# Editing a nanobody against a SLAP domain-containing protein

The target is a SLAP domain-containing protein from Bacilli, and the sequence used here may be just one of its domains. The binding site takes in part of a helix, several strands and the loops around them, with a mix of charged, polar and hydrophobic side chains.

Target sequence: MTQTLQFEAAWDKTIANKDREKIKQEFIRVKENLSKEEKIQFTTLGHAINHKGELLVTVLVHNTSNSDFTFHHDTIQYHANGELIAGHIFTIPRLVIEKETSIPWTFIFPKQQILKKEIPSNGVILINKTSISGGFPSSTTDR

The binder is a 112-residue nanobody, a single antibody domain whose framework carries three binding loops, CDR1, CDR2 and CDR3.

Starting design: EVQLVESGGGLVQAGGSLRLSCVASGIRVRHKALAWYRQPPGNERDWVATISNVNTNYADSVKGRFTVSRDNAKNTLYLQMNSLEPEDTATYYCWDLQRDIWGQGTLVTVSS

Residues are numbered sequentially along each chain, without an antibody numbering scheme. All the structures and binding changes below are computational predictions, not experimental observations. Each step edits the best design so far.

## 1. What does methionine do at position 53?

The edit is Asn53→Met in CDR2, where the asparagine only grazes the target's Phe42 and Thr43. The design is predicted to bind more tightly, so Met53 is carried forward.

Met53 rests against the target's Asn33 and Leu34. The binder's Arg30 gains a hydrogen bond to Asn33, and its Val54 trades the target's Thr43 for Arg29. A long, flexible, nonpolar side chain probably reaches surface that asparagine cannot.

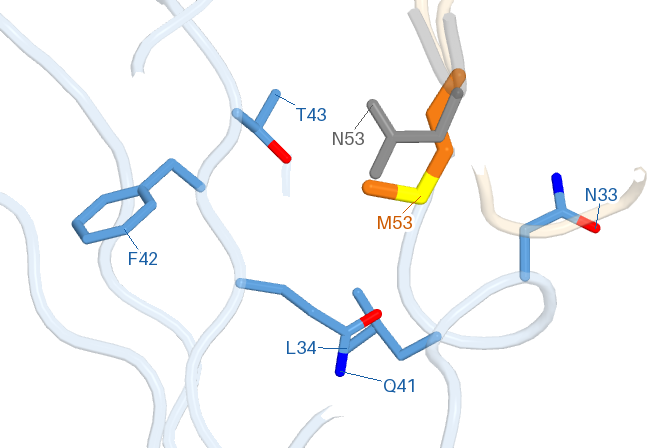
Asn53→Met, with the old side chain in gray, the new one in orange, and target residues including Asn33, Leu34, Phe42 and Thr43 in blue. These views use one predicted model apiece and draw its polar contacts as dashes; the description keeps to bonds found in a majority of the models.

## 2. How does valine fare at position 57?

Asn57→Val replaces a CDR2 residue that lies against the target's Asn122 and hydrogen-bonds to both its backbone and side chain. Predicted binding is far weaker, and Asn57 stays.

The variant cannot be placed reliably on the target, so its contacts are unknown. A branched, nonpolar side chain may be ill suited to this polar spot.

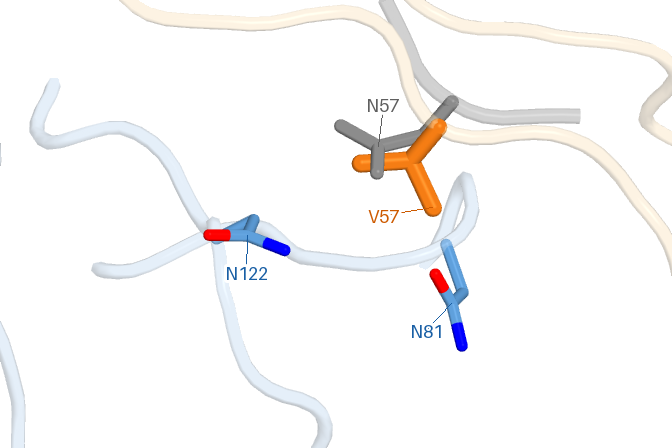
Asn57→Val beside the target's Asn81 and Asn122.

## 3. What if positions 32 and 57 change together?

This step combines Lys32→Thr in CDR1 with Asn57→Tyr. Lys32 forms a salt bridge with the target's Glu38, while Asn57 bonds to the target's Asn122. The pair is predicted to bind far more weakly, and neither edit is kept.

No dependable structure of the complex emerges. Threonine lacks lysine's charge and tyrosine is much bulkier than asparagine, so either or both could be responsible.

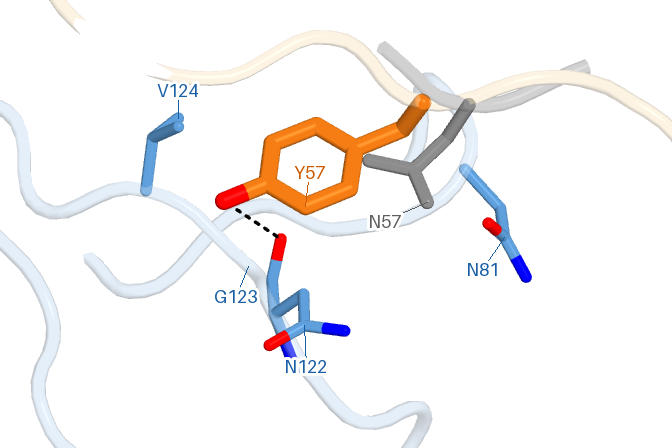
Asn57→Tyr with the target's Asn81, Asn122, Gly123 and Val124.

## 4. Does phenylalanine suit position 54?

Val54→Phe puts an aromatic ring in CDR2, where valine leans on the target's Arg29. This design is predicted to bind more weakly, so valine remains.

Phe54 touches the target's Arg29, Val30 and Thr43, and contacts appear elsewhere, including a salt bridge from the binder's Lys32 to the target's Glu37. These gains do not explain the result, though fitting the ring in may cause strain.

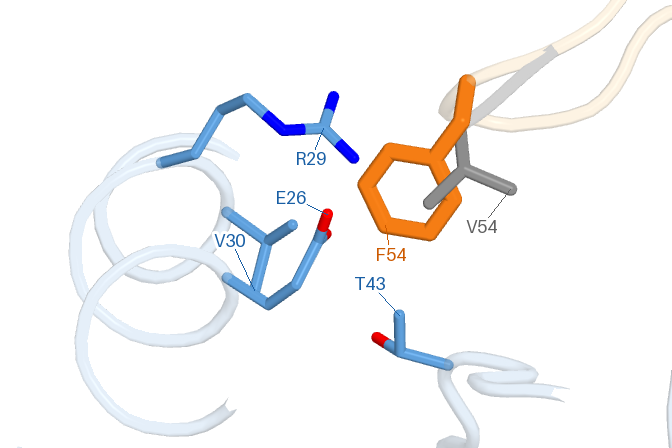
Val54→Phe among the target's Glu26, Arg29, Val30 and Thr43.

## 5. What happens with leucine at position 55?

Asn55→Leu changes a CDR2 residue in only faint contact with the target's Asn122. The prediction is for weaker binding, and the edit is dropped.

How this variant sits on the target is uncertain. Leucine is close to asparagine in size, so the loss of polarity is a plausible cause.

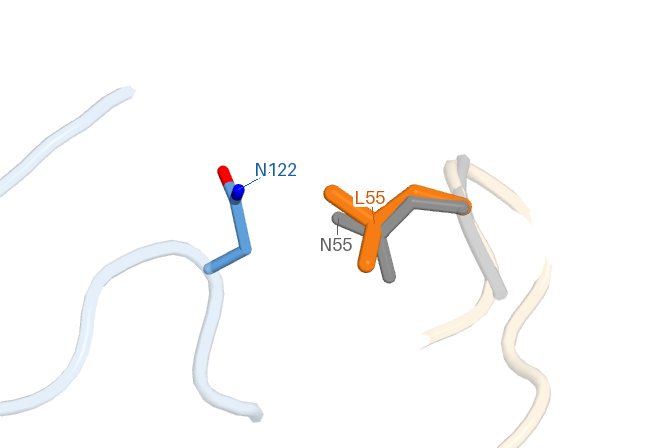
Asn55→Leu near the target's Asn122.

## 6. What does isoleucine do at position 98?

In CDR3, Gln98→Ile replaces a residue that touches the target's Leu126 and hydrogen-bonds to the backbone of its Ile127. The variant is predicted to bind far more weakly, so Gln98 stays.

There is no trustworthy pose to inspect. Isoleucine's side chain cannot form hydrogen bonds, however, which suggests that glutamine's amide helps anchor this loop.

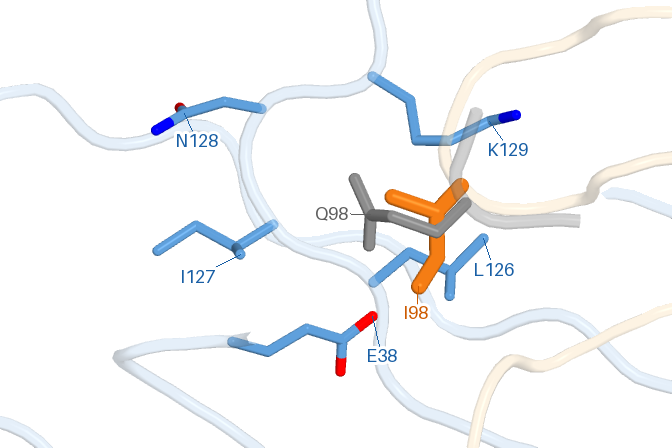
Gln98→Ile with the target's Glu38 and Leu126 through Lys129.

## 7. How does tyrosine fare at position 54?

Val54→Tyr swaps the valine beside the target's Arg29 for a ring bearing a hydroxyl. Binding is predicted to be far weaker, and valine is retained.

The modelled complex is too uncertain to give contacts. Together with phenylalanine, this result hints that large, rigid rings fit poorly against the target's helix.

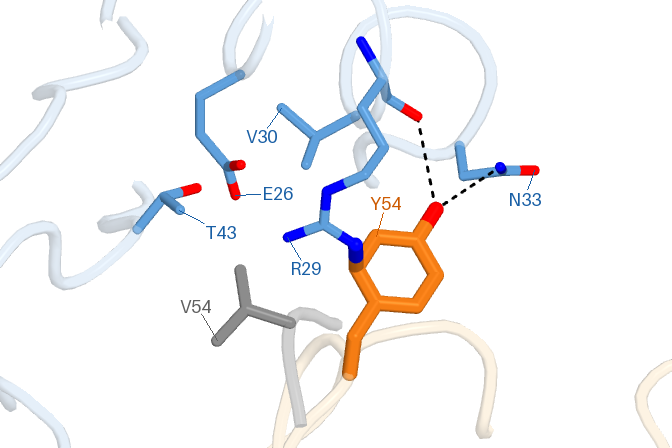
Val54→Tyr amid the target's Glu26, Arg29, Val30, Asn33 and Thr43.

## 8. How much does the charge at position 28 matter?

Arg28→Tyr removes a CDR1 arginine that forms a salt bridge with the target's Glu37. Predicted binding is about the same, and the best design so far keeps Arg28.

Tyr28 lies against Glu37 instead. Either that contact makes up for the salt bridge, or the bridge contributes little, as is common for charge pairs exposed to water.

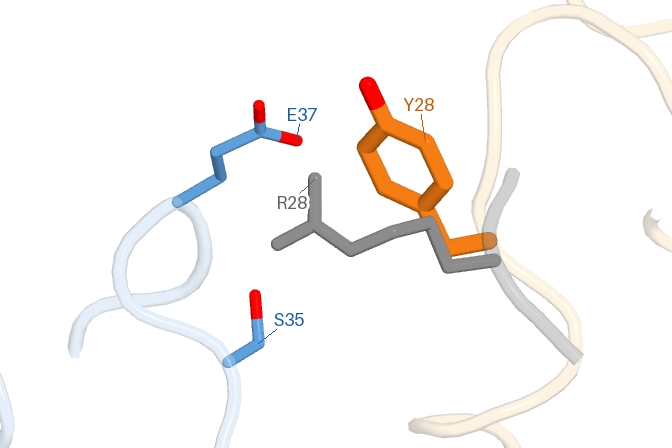
Arg28→Tyr next to the target's Ser35 and Glu37.

## 9. Does serine suit position 31?

His31→Ser shrinks a CDR1 residue that touches the target's Leu34 and Ser35 and hydrogen-bonds to the backbone of its Asn33. The result is predicted to bind more tightly and becomes the best design so far.

Ser31 still touches Leu34 and Ser35, without the hydrogen bond. The binder's Lys32 exchanges its Glu38 salt bridge for a hydrogen bond to Ser35. Its Arg30 now rests on Asn33 instead of bonding to it, and its Arg28 settles against the target's Glu37. A smaller residue may let the whole loop sit more comfortably.

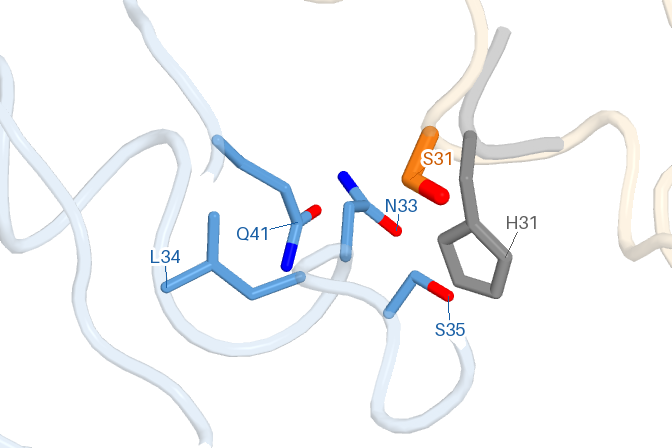
His31→Ser with the target's Asn33, Leu34, Ser35 and Gln41.

## 10. What does one more carbon do at position 54?

Val54→Ile lengthens a residue that contacts the target's Arg29 and Thr43 and hydrogen-bonds to Arg29 through its own backbone. Weaker binding is predicted, and the edit is set aside.

Ile54 keeps both neighbors but loses that bond. The binder's Ser31 also leaves the target's Leu34, and its Asn57 loses the bond to Asn122's backbone. The extra bulk may nudge the loops out of position.

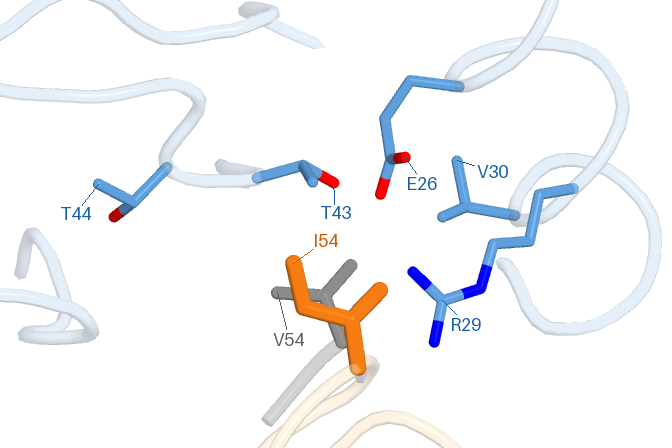
Val54→Ile beside target residues including Arg29, Val30 and Thr43.

## 11. What happens with serine at position 57?

Asn57→Ser shortens the side chain that hydrogen-bonds to the target's Asn122. This variant is predicted to bind more tightly, and Ser57 is adopted.

Ser57 merely brushes the target's Asn81 and Asn122, and the binder's Met53 loses a contact with the target's Val30, so contacts do not account for the gain. Asparagine's hydrogen bonds appear dispensable. Given the valine result, being small and polar may matter more here.

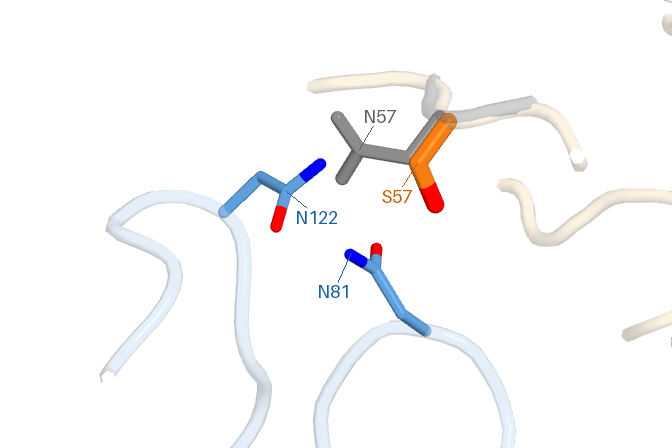
Asn57→Ser near the target's Asn81 and Asn122.

## 12. How does isoleucine at position 54 fare alongside Ser57?

Val54→Ile is now made in the design carrying Ser57, where valine touches the target's Arg29 and Thr43. It is again predicted to bind more weakly, and Val54 stays.

Ile54 holds only Thr43. In this setting, the longer side chain seems to fit less well against the helix bearing Arg29.

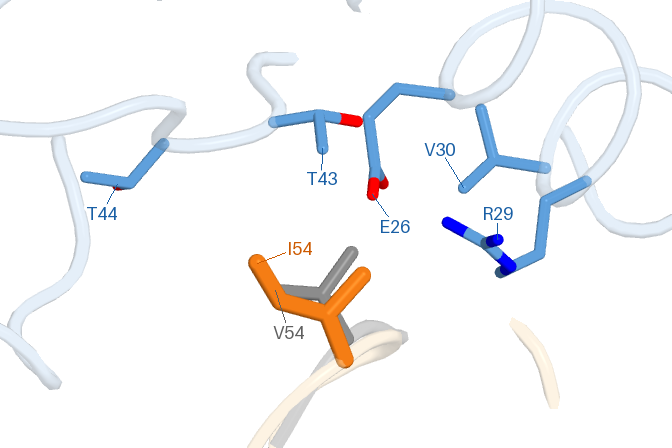
Val54→Ile with the target's Glu26, Arg29, Val30, Thr43 and Thr44.

## 13. Does tyrosine suit position 31?

Ser31→Tyr enlarges a CDR1 residue that now touches only the target's Leu34. The design is predicted to bind far more weakly, so serine remains.

Tyr31 contacts the target's Asn33, Leu34 and Ser35. The binder's Arg30 regains its hydrogen bond to Asn33, and its Lys32 again pairs with the target's Glu38. This resembles the arrangement with histidine, suggesting that a ring here holds CDR1 in a less favorable position despite the added contacts.

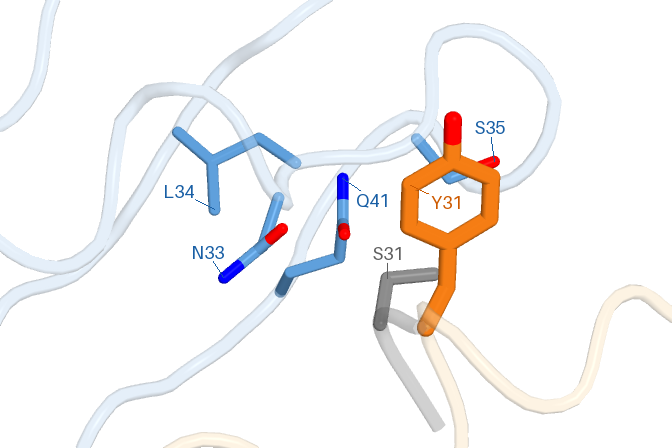
Ser31→Tyr beside the target's Asn33, Leu34, Ser35 and Gln41.

## 14. What if positions 54 and 55 change together?

This step pairs Val54→Ile with Asn55→Asp. Valine rests on the target's Arg29 and Thr43, and asparagine on its Asn122. Tighter binding is predicted, and both edits join the best design so far.

Asp55 forms a salt bridge with Arg29, while Ile54 lies along the target's helix at Arg29, Val30 and Asn33. CDR1 shifts too: Arg30 reaches the target's Ser35, Ser31 leaves Leu34 to hydrogen-bond with the target's Gln41, and Lys32 trades Ser35 for its Glu38 salt bridge. The binder's Ala33 loses touch with the target's Val124.

Isoleucine alone fared worse in step 12, so aspartate makes the difference, perhaps by drawing CDR2 toward the helix. Whether Asp55 needs Ile54 is untested.

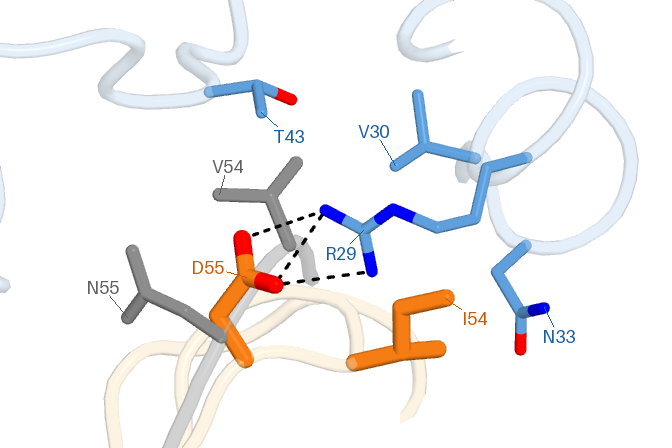
Val54→Ile and Asn55→Asp, with the old binder laid onto the new pose beside the target's Arg29, Val30, Asn33 and Thr43.

## 15. What does asparagine do at position 56?

Thr56→Asn alters a CDR2 residue that scarcely reaches the target's Asn122. Predicted binding weakens sharply, and Thr56 is kept.

Asn56 makes no consistent contact, and the binder's Arg30, Ser52 and Met53 lose the target's Ser35, Val124 and Asn33, respectively. Threonine's branched side chain may act indirectly, by supporting the loop's shape.

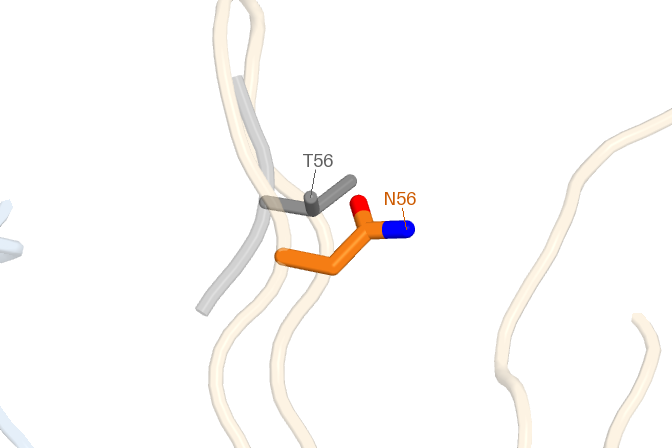
Thr56→Asn, with no target residue close enough to be drawn.

## 16. How does tyrosine fare at position 99?

Arg99→Tyr replaces a CDR3 arginine that forms a salt bridge with the target's Glu38. The variant is predicted to bind about as tightly as before, and Arg99 stays.

Tyr99 hydrogen-bonds to Glu38 and lies against the target's Ile132, with a hydrogen bond between their backbones. The binder's Gln98 gains a similar bond with the target's Thr130. These contacts may roughly offset the lost charge pair.

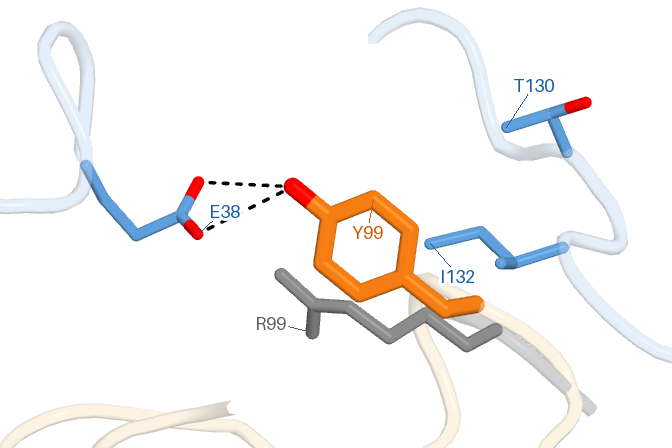
Arg99→Tyr with the target's Glu38, Thr130 and Ile132.

## 17. What happens with methionine at position 55?

Asp55→Met puts a flexible, neutral side chain in place of the aspartate paired with the target's Arg29. It is predicted to bind far more weakly, so Asp55 is retained.

Met55 touches the target's Asn122 instead, and the binder's Arg30, Ser31 and Ser52 lose the target's Ser35, Gln41 and Val124, respectively. New contacts from Ile54 and Gln98 apparently do not compensate. The salt bridge probably helps position more than its own loop.

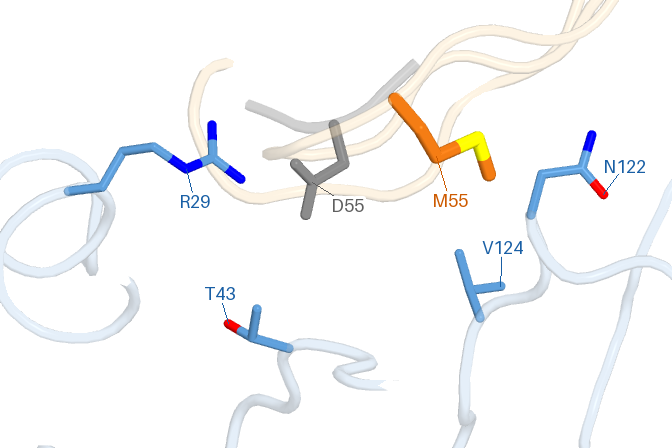
Asp55→Met among the target's Arg29, Thr43, Asn122 and Val124.

## What this target wants from a binder

The best design overall comes from step 14 and carries His31→Ser, Asn53→Met, Val54→Ile, Asn55→Asp and Asn57→Ser. It is predicted to bind far more tightly than the starting design, and its interface is modelled with confidence.

Final design: EVQLVESGGGLVQAGGSLRLSCVASGIRVRSKALAWYRQPPGNERDWVATISMIDTSYADSVKGRFTVSRDNAKNTLYLQMNSLEPEDTATYYCWDLQRDIWGQGTLVTVSS

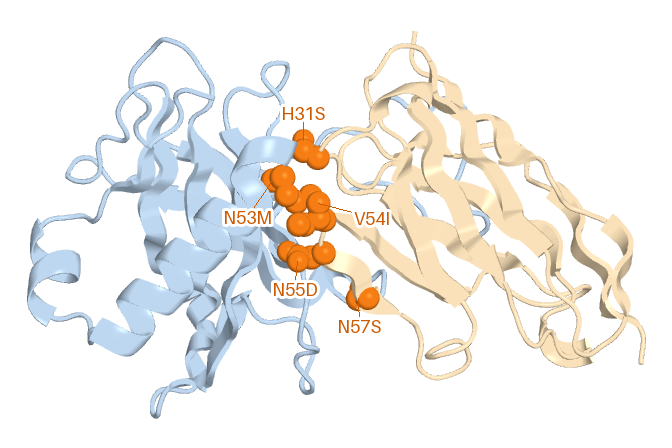
The final complex, with the target in pale blue, the binder in pale orange and the side chains that differ from the start as orange spheres.

The predictions favor a CDR2 that meets the target's helix with nonpolar, nonaromatic side chains and a neighboring negative charge. Met53 and Ile54 cover the surface around the target's Val30 and Asn33, while Asp55 pairs with its Arg29. Small, polar serine is favored at binder positions 31 and 57, and threonine over asparagine at 56.

In CDR3, Gln98 bonds to the target's backbone and appears worth preserving, while tyrosine can stand in for arginine at 99, as it can at 28 in CDR1. The binder's Lys32 and Asp100 pair with the target's Glu38 and Lys129, and framework residues Tyr37 and Trp47 meet the target's loop around Gly82, though no step isolates their contributions.

The predictions disfavor aromatic rings at binder positions 31 and 54, isoleucine at 54 without Asp55, and the hydrophobic replacements tried at 55, 57 and 98. On this surface, they favor matching a side chain's size and polarity to its position over simply adding contacts.